# A nanobody against an EthD domain: greasy patches, polar edges, bare backbone

The target is an EthD domain-containing protein from Pseudomonadota, and the binder is a nanobody. The site poses a mixed chemical problem. Helices offer greasy side chains beside small polar ones, neighboring strands add more grease, and a loop of small residues leaves backbone exposed. A binder has to fill the hollows, satisfy the polar groups and follow the loop, all at once.

Every structure and every effect on binding described here is computed, not measured at the bench.

Target sequence: MHKLVALYHEPADRDHFRTHLLEVHLPIVRRFPRLRAMRVAFDLVDASGASSYFAMVECGFDDQADLQEALASPAGIEASQDVPNYAGAGVTILTFDSYDALQGDMA

Starting binder sequence: QVQLQESGGGLVQPGGSLRLSCAASGSISSFFLMGWYRQPPGKQREWVATIWFNGVIPYADSVKGRFAISRDNAKNTVYLQMNDLKPEDTAVYYCNALGSKSNSWGQGTQVTVSS

Structure prediction before any mutation:
């Protein structure tokens, strides 16, 4: 599965961030074509008990081409215009291929 | 904090071309997205084009085939090449960049298309 992970830096207003992400932004992302999985987490901590990141969103696609198609779609265009409305502290993006390591060897 | 400065606006006749620049005060190589918006006289700001971190570039229908966004990471600059300009393209043009530790807007550059 090809994944995009957005790591959101600590926002100035946690309640605004959480409400906007859940009620406005993620509904847009749910309309991405060929989206297979979406997970969200808040209140991230590192080994010190603190973190530079407040929240994470993970989106899963069958492959990189499907992610590219989603970003070019009408919903992807809406998402691009909406991210600045709540991600004022910035966002770090990771993309990668993931494999189910509990299933044993990779194909 | 990354600061953005637009330049390259001006007065041009219909059918003309302009190239806008959006210069960043820091590296743009790790940005999630950068985009161009415009505010026509008496109207609200509207989206023009986006360049995503992976090179995907959607455009507004009104500018498809006439405008081209590009980036130069070595110069920390995003460009908007505007061809076949029309009076409807008259606006203040703004750039936005969303990076790992910043969400920045420029102060805008005026584009006027008039005979």
């Amino acid at each position: 599965m090809h994944k995009l992970v957005a790591l959101y830096h600590e926002p100035a207003d946690r309640d605004h961030f959480r409400t906007h992400l859940l009620e406005v932004h993620l509904p847009i992302v749910r309309r991405f074509p060929r989206l297979r999985a979406m997970r969200v987490a808040f209140d991230l901590v590192d080994a010190s008990g603190a973190s530079s990141y407040f929240a994470m969103v993970e989106c899963g696609f069958d492959d990189q081409a499907d992610l590219q198609e989603a970003l070019a779609s009408p919903a992807g265009i809406e998402a691009s215009q909406d991210v600045p409305n709540y991600a004022g502290a910035g966002v770090t993006i990771l993309t990668f291929d993931s494999y189910d390591a509990l299933q044993g060897d990779m194909a | 904090q990354v600061q953005l400065q637009e330049s390259g606006g001006g007065l041009v006749q219909p059918g003309g071309s302009l190239r806008l620049s959006c210069a960043a005060s820091g590296s743009i190589s790790s940005f999630f997205l950068m985009g161009w918006y415009r505010q026509p006289p008496g109207k609200q700001r509207e989206w023009v084009a986006t360049i995503w971190f992976n090179g995907v570039i959607p455009y507004a229908d009104s500018v498809k085939g006439r405008f081209a966004i590009s980036r130069d990471n070595a110069k920390n600059t995003v460009y908007l090449q505007m061809n076949d300009l029309k009076p409807e393209d008259t606006a203040v043009y703004y750039c936005n960049a969303l990076g790992s530790k910043s969400n920045s807007w420029g102060q805008g550059t005026q584009v006027t298309v008039s005979s």

Residues are numbered sequentially along each chain. In the binder, CDR1 supplies F32 and L33, CDR2 runs through positions 50 to 58, and CDR3 covers roughly 96 to 103. "The template" means the best design so far; each step edits it, and an edit is carried forward only if the prediction improves.

## CDR2 over the target's helices and strands

Step 1. Is W52M harmful or helpful to the complex with the target?

Result: Harmful; the model predicts weaker binding, and the template stays. In the template, W52's side chain hydrogen-bonds to the backbone of target L71 and rests against L71 and S80. M52 keeps only S80. Methionine has neither the broad ring nor the polar group of tryptophan, which probably explains the lost hold on L71.

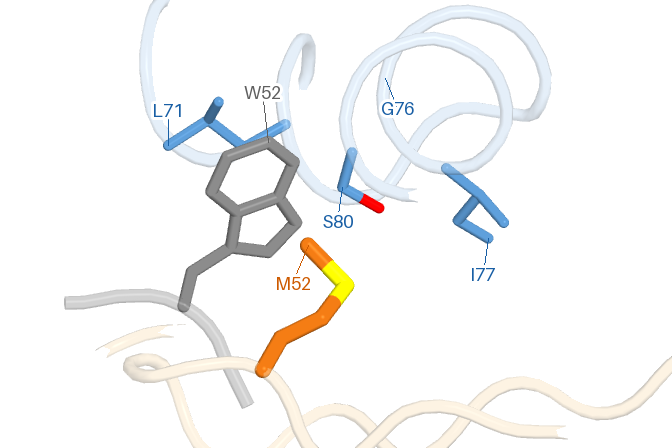
Close-up of W52M, old side chain gray and new one orange, with target residues L71, G76, I77 and S80 in blue. In every panel, a dashed line is a polar contact in that particular model; a bond that most other predictions lack is treated as absent in the text.

Step 2. True or false: W52F + F53W would cost the binder some of its binding to the target.

Result: True; a large loss is predicted, and the template is unchanged. F52 still touches target L71 and S80 but lacks the hydrogen bond to L71. W53 reaches L71, I93 and T95 but gives up L4, which F53 covered. Phenylalanine cannot make tryptophan's side-chain hydrogen bond, a likely part of the cost, though the pair cannot be separated.

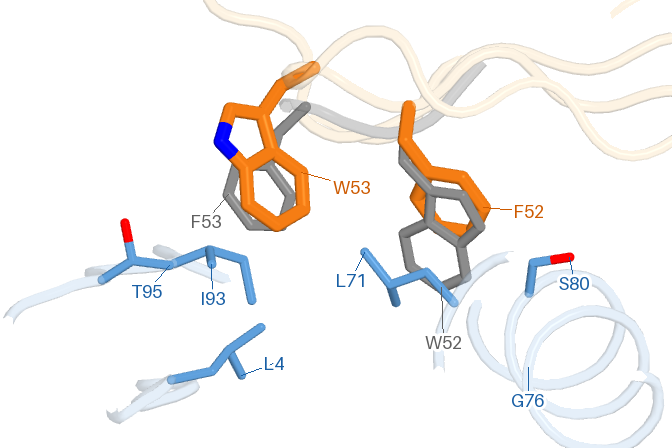
Close-up of W52F + F53W with target residues L4, L71, G76, S80, I93 and T95.

Step 3. V56Y: keep or toss, binding-wise?

Result: Toss; predicted binding worsens greatly. V56 nestles against target Q68, L71 and A72. With tyrosine there, the model settles on no reliable placement, so new contacts cannot be read. The likeliest reason is size: tyrosine is much bulkier than valine.

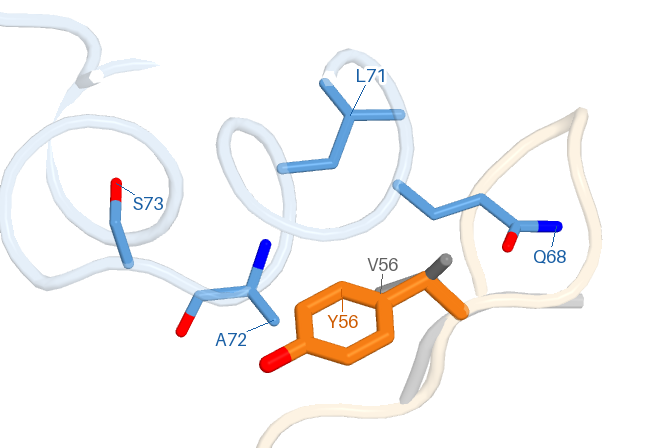
Close-up of V56Y, laid onto the earlier design's pose, with target residues Q68, L71, A72 and S73.

Step 4. What's the binding verdict on V56L?

Result: Unfavorable, with much weaker binding predicted; V56 remains. L56 still meets target L71 and A72 but loses Q68. Elsewhere, T50 lets go of S80 and F32 of V83, while N103 gains contact with A87. Leucine is as greasy as valine, so its extra size is again the plausible problem.

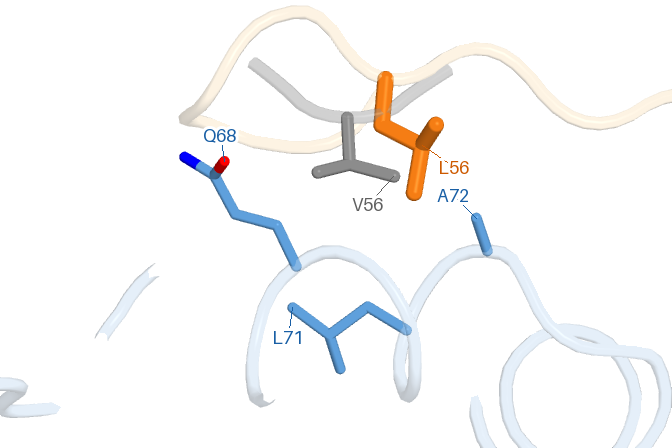
Close-up of V56L with target residues Q68, L71 and A72.

Step 5. In the computational model, does F53K tighten or loosen the complex with the target?

Result: It loosens the complex, by a large predicted margin, so F53 stays. F53 sits against target L4, I93 and T95; K53 has no dependable modelled position. A charged, non-aromatic side chain is probably a poor match for this largely greasy patch.

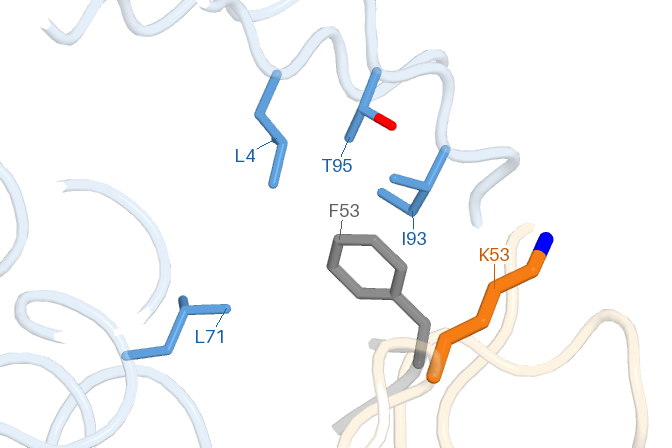
Close-up of F53K, laid onto the earlier design's pose, with target residues L4, L71, I93 and T95.

Step 6. Which better describes the F53Y + P58T variant: a stronger binder than the template, or a weaker one?

Result: A stronger binder, by prediction, and both edits enter the template. Y53 keeps target L4 and T95 but leaves I93. T58 keeps P58's contact with I77 and adds A72. Yet F32 loses V83, and W52 loses its hydrogen bond to L71. With contacts both won and lost, the model does not show which edit helps, or why.

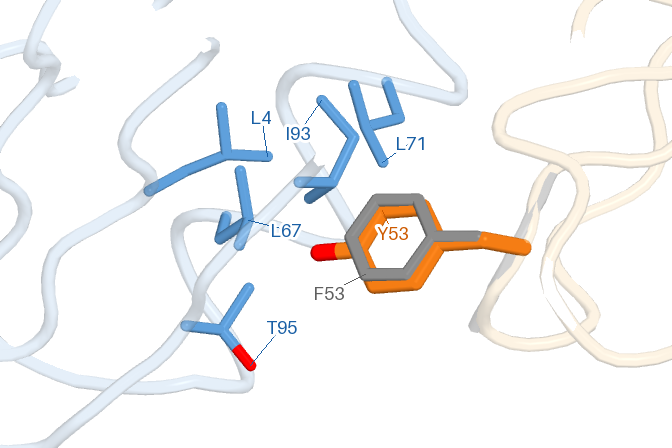
Close-up of F53Y with target residues L4, L67, L71, I93 and T95.

## Where CDR2 and CDR3 flank the site

Step 7. Is N54F + K101N harmful or helpful to the complex with the target?

Result: Harmful; the predicted loss is large, and neither edit is kept. N54 only grazes target Q68 and L71, whereas F54 sits firmly on L71. K101 rests on H9; the shorter N101 makes only light contact with H9 and A89. T50 and W52 also lose S80. The added grease on L71 may not repay those losses, but the edits' shares are unknown.

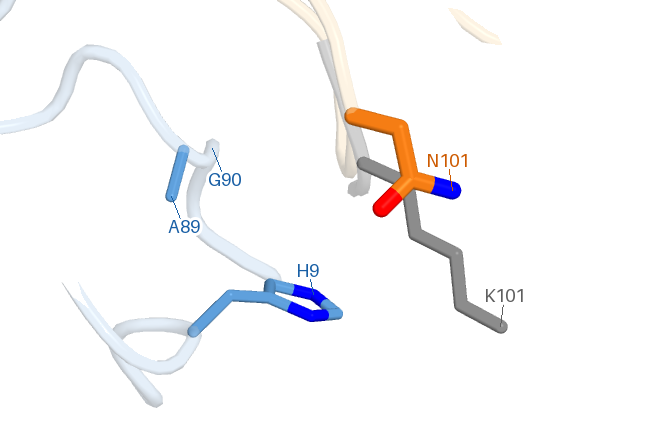
Close-up of K101N with target residues H9, A89 and G90.

Step 8. True or false: S102G would cost the binder some of its binding to the target.

Result: False; the binder is predicted to gain binding, and G102 joins the template. Position 102 touches the target's loop only lightly, before and after, at A89 and G90, with G88 added. Around it, N103 gains a backbone-to-backbone hydrogen bond with G88, L98 reaches P84, and W52 regains its bond to L71's backbone, although T50 loses S80. Having no side chain, glycine may let CDR3 sit better against the loop.

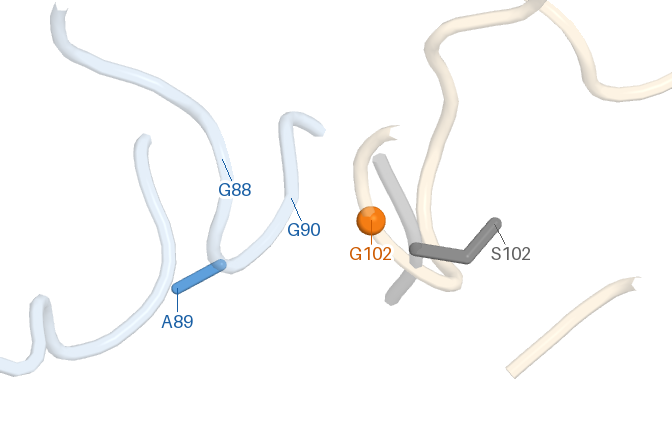
Close-up of S102G with target residues G88, A89 and G90.

## CDR1 and the far end of CDR2

Step 9. F32Y + T58L: keep or toss, binding-wise?

Result: Toss; much weaker binding is predicted, and the template holds. F32 lies against target V83, V91 and I93, and T58 against A72 and I77. Neither replacement is placed reliably. Tyrosine's hydroxyl may be unwelcome among three greasy residues, but the blame could equally lie with L58.

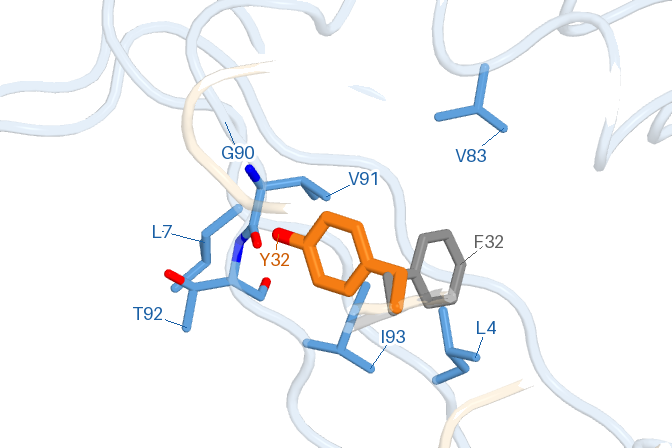
Close-up of F32Y, laid onto the earlier design's pose, with target residues L4, L7, V83, G90, V91, T92 and I93.

## Position 53 and its CDR3 partners

Step 10. What's the binding verdict on Y53A?

Result: Unfavorable: binding is predicted to be far weaker, and Y53 is retained. Y53 covers target L4 and T95, while the model gives A53 no trustworthy position. Alanine is too small to replace the ring, and this edit stands alone, so the loss can be pinned on position 53.

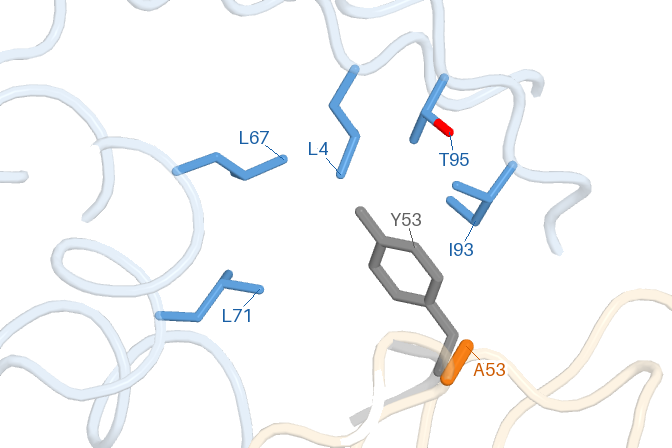
Close-up of Y53A, laid onto the earlier design's pose, with target residues L4, L67, L71, I93 and T95.

Step 11. In the computational model, does Y53W + S100A tighten or loosen the complex with the target?

Result: It loosens the complex greatly, so neither edit is adopted. The whole binder shifts. W53 merely brushes target I93, where Y53 held L4 and T95. A100 has no steady contact, although S100 paired its backbone with V91's. Since alanine also has a backbone able to hydrogen-bond, that loss probably follows from the shift; what causes the shift is unclear.

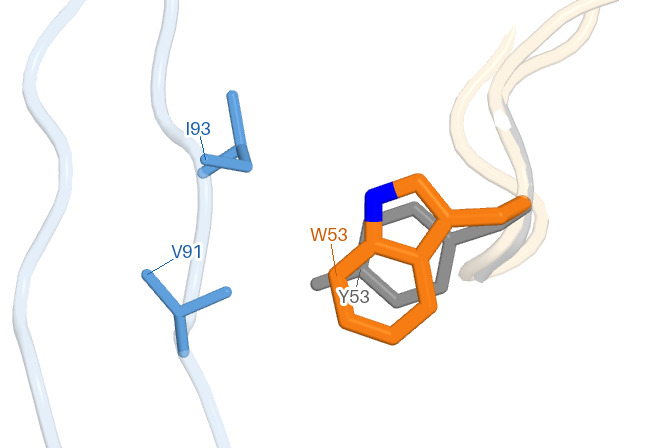
Close-up of Y53W, the old binder laid onto the new pose, with target residues V91 and I93.

Step 12. Which better describes the Y53L + N103Q variant: a stronger binder than the template, or a weaker one?

Result: A weaker one, by a large predicted margin; the template stands. Y53 covers target L4 and T95; N103 rests on P84 and shares a backbone-to-backbone hydrogen bond with G88. Neither new side chain is modelled reliably. Leucine is greasy but lacks a ring, which may matter here, while Q103's share remains unknown.

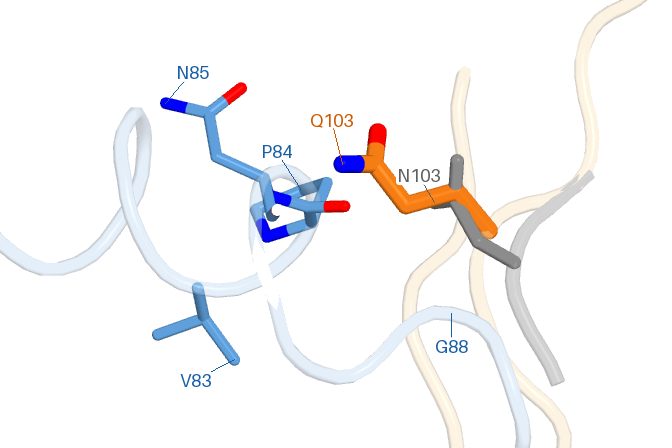
Close-up of N103Q, laid onto the earlier design's pose, with target residues V83, P84, N85 and G88.

Step 13. Is Y53M + L98I harmful or helpful to the complex with the target?

Result: Harmful; a large drop in binding is predicted, and both original residues stay. Y53 has its place on target L4 and T95, and L98 fills a hollow lined by V83, P84, A87 and V91. The variant's placement is unreliable. Methionine, like leucine, brings no ring to position 53, a possible reason, but L98I may contribute too.

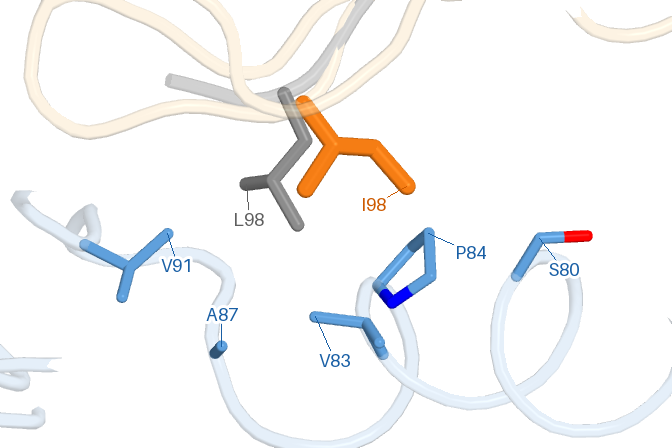
Close-up of L98I, laid onto the earlier design's pose, with target residues S80, V83, P84, A87 and V91.

## CDR3 along the target's loop and strand

Step 14. True or false: L98M would cost the binder some of its binding to the target.

Result: True; the predicted loss is large, and L98 remains. M98 still touches target V83, A87 and V91 but misses P84. Methionine is greasy too, so shape is the likelier issue: its longer, more flexible chain may fill the hollow less well.

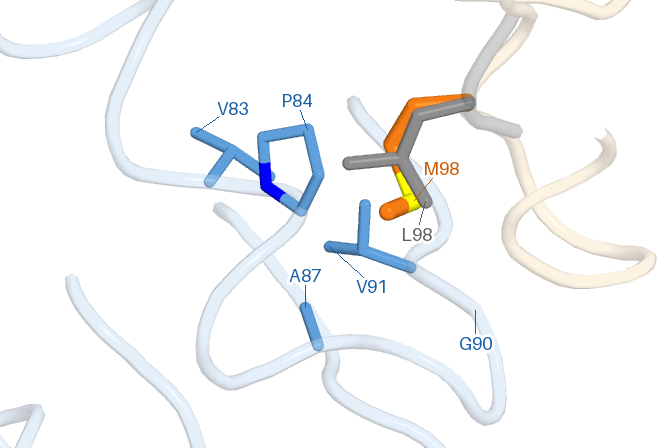
Close-up of L98M with target residues V83, P84, A87, G90 and V91.

Step 15. L98E + G102A: keep or toss, binding-wise?

Result: Toss; binding is predicted to worsen greatly. L98 lies among target V83, P84, A87 and V91, and G102 skims G88, A89 and G90. Neither new residue has a credible placement. Putting a negative charge among greasy residues is a probable cause, though A102 cannot be cleared.

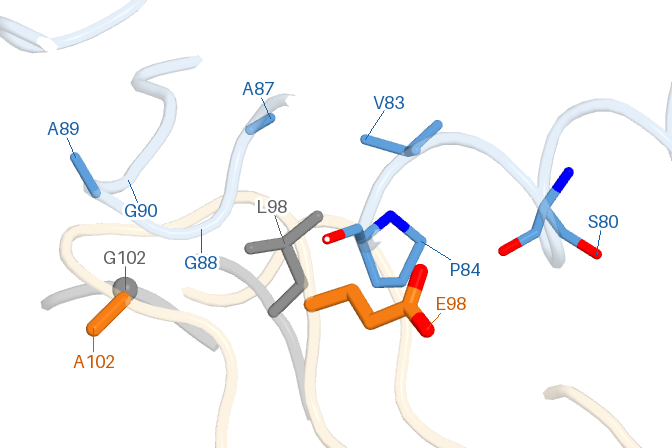
Close-up of L98E + G102A, laid onto the earlier design's pose, with target residues S80, V83, P84, A87, G88, A89 and G90.

Step 16. What's the binding verdict on F32W + G102P?

Result: Unfavorable: much weaker binding is predicted, and the template is untouched. F32 meets target V83, V91 and I93; G102 lightly touches G88, A89 and G90. The model cannot place either replacement with confidence. Tryptophan may be too large for phenylalanine's space, but rigid proline is an equal suspect.

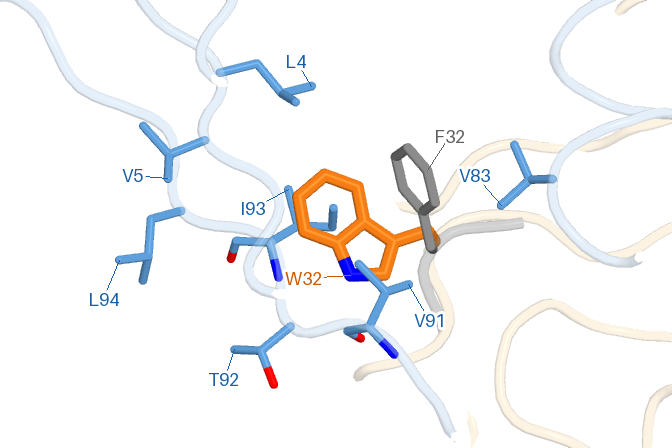
Close-up of F32W, laid onto the earlier design's pose, with target residues L4, V5, V83, V91, T92, I93 and L94.

Step 17. In the computational model, does G99Y + S100G tighten or loosen the complex with the target?

Result: It loosens the complex, again by a large predicted margin, so G99 and S100 stay. Both share backbone-to-backbone hydrogen bonds with target V91, and neither bond can be confirmed in the variant. Tyrosine's bulk may disturb this close pairing; the effect of S100G is not isolated.

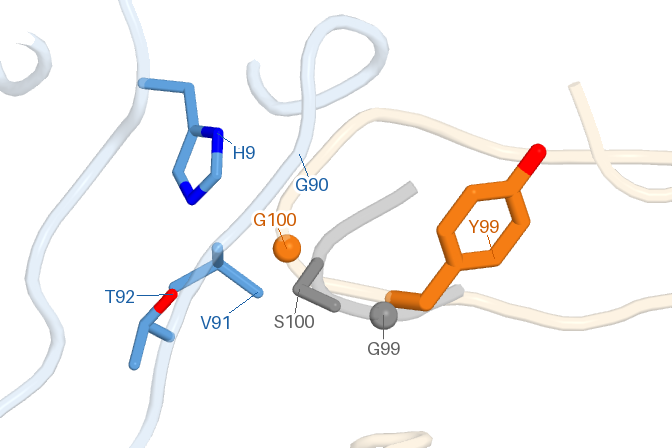
Close-up of G99Y + S100G, laid onto the earlier design's pose, with target residues H9, G90, V91 and T92.

Step 18. Which better describes the N54D + G102P variant: a stronger binder than the template, or a weaker one?

Result: A weaker one, according to the model, and neither edit is carried forward. D54 gains a hydrogen bond to target Q68, and T50 regains S80. P102 keeps the light touch on G88, A89 and G90, but N103 loses P84. Proline's stiffness may disturb its neighbor, though the contacts do not settle the matter.

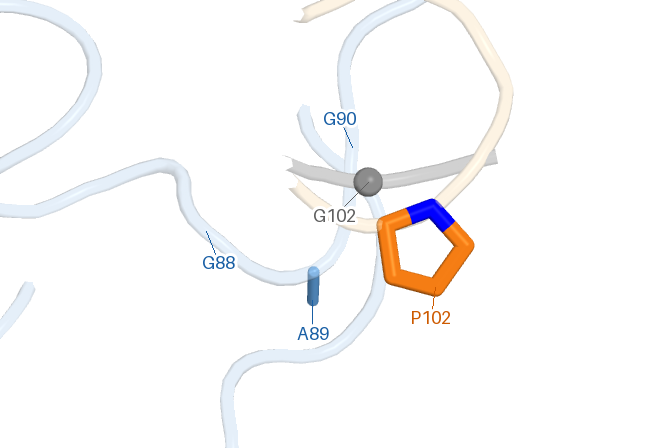
Close-up of G102P with target residues G88, A89 and G90.

## The overall best

The best design is the template after step 8: the starting binder with F53Y, P58T and S102G. Its predicted binding is far stronger than the start's, and its modelled interface is confident.

Final binder sequence: QVQLQESGGGLVQPGGSLRLSCAASGSISSFFLMGWYRQPPGKQREWVATIWYNGVITYADSVKGRFAISRDNAKNTVYLQMNDLKPEDTAVYYCNALGSKGNSWGQGTQVTVSS

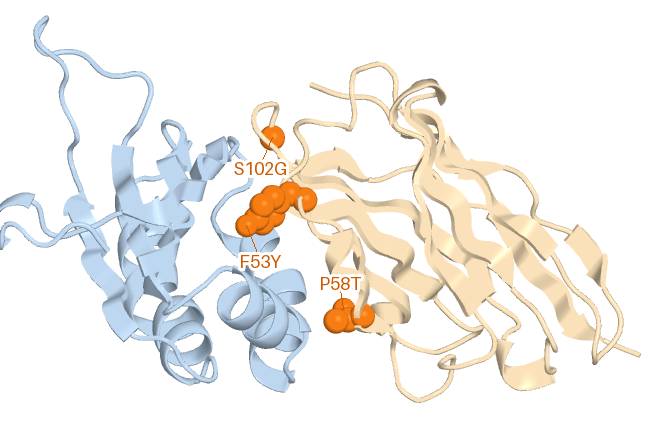
The whole final complex, target pale blue and binder pale orange, with the side chains that differ from the start as orange spheres.

## What this target wants from a binder

Over the helices, the predictions favor tryptophan at 52, which combines ring contact with a hydrogen bond to L71's backbone, and compact valine at 56, where both larger side chains tried fare far worse. At 53 they favor an aromatic ring of the right size facing L4 and T95. Tyrosine serves in the best design, lysine and alanine each fail alone, and tryptophan, leucine and methionine fail only in company. Threonine at 58 arrives with F53Y, so its own value is unproven.

In CDR3, the predictions favor leucine at 98 for the greasy hollow around V83, P84, A87 and V91; even methionine costs much. They favor glycine over serine at 102, while alanine and proline there appear only in losing pairs. G99, S100 and N103 contribute backbone hydrogen bonds, so edits there put the loop's path at risk. In CDR1, phenylalanine at 32 suits V83, V91 and I93, with tyrosine and tryptophan tested only alongside other edits.

What to avoid, on this evidence, is charge in the greasy patches, extra bulk at 56, and trusting one new contact to signal a gain: F54 and D54 each add one, in variants predicted to bind less well.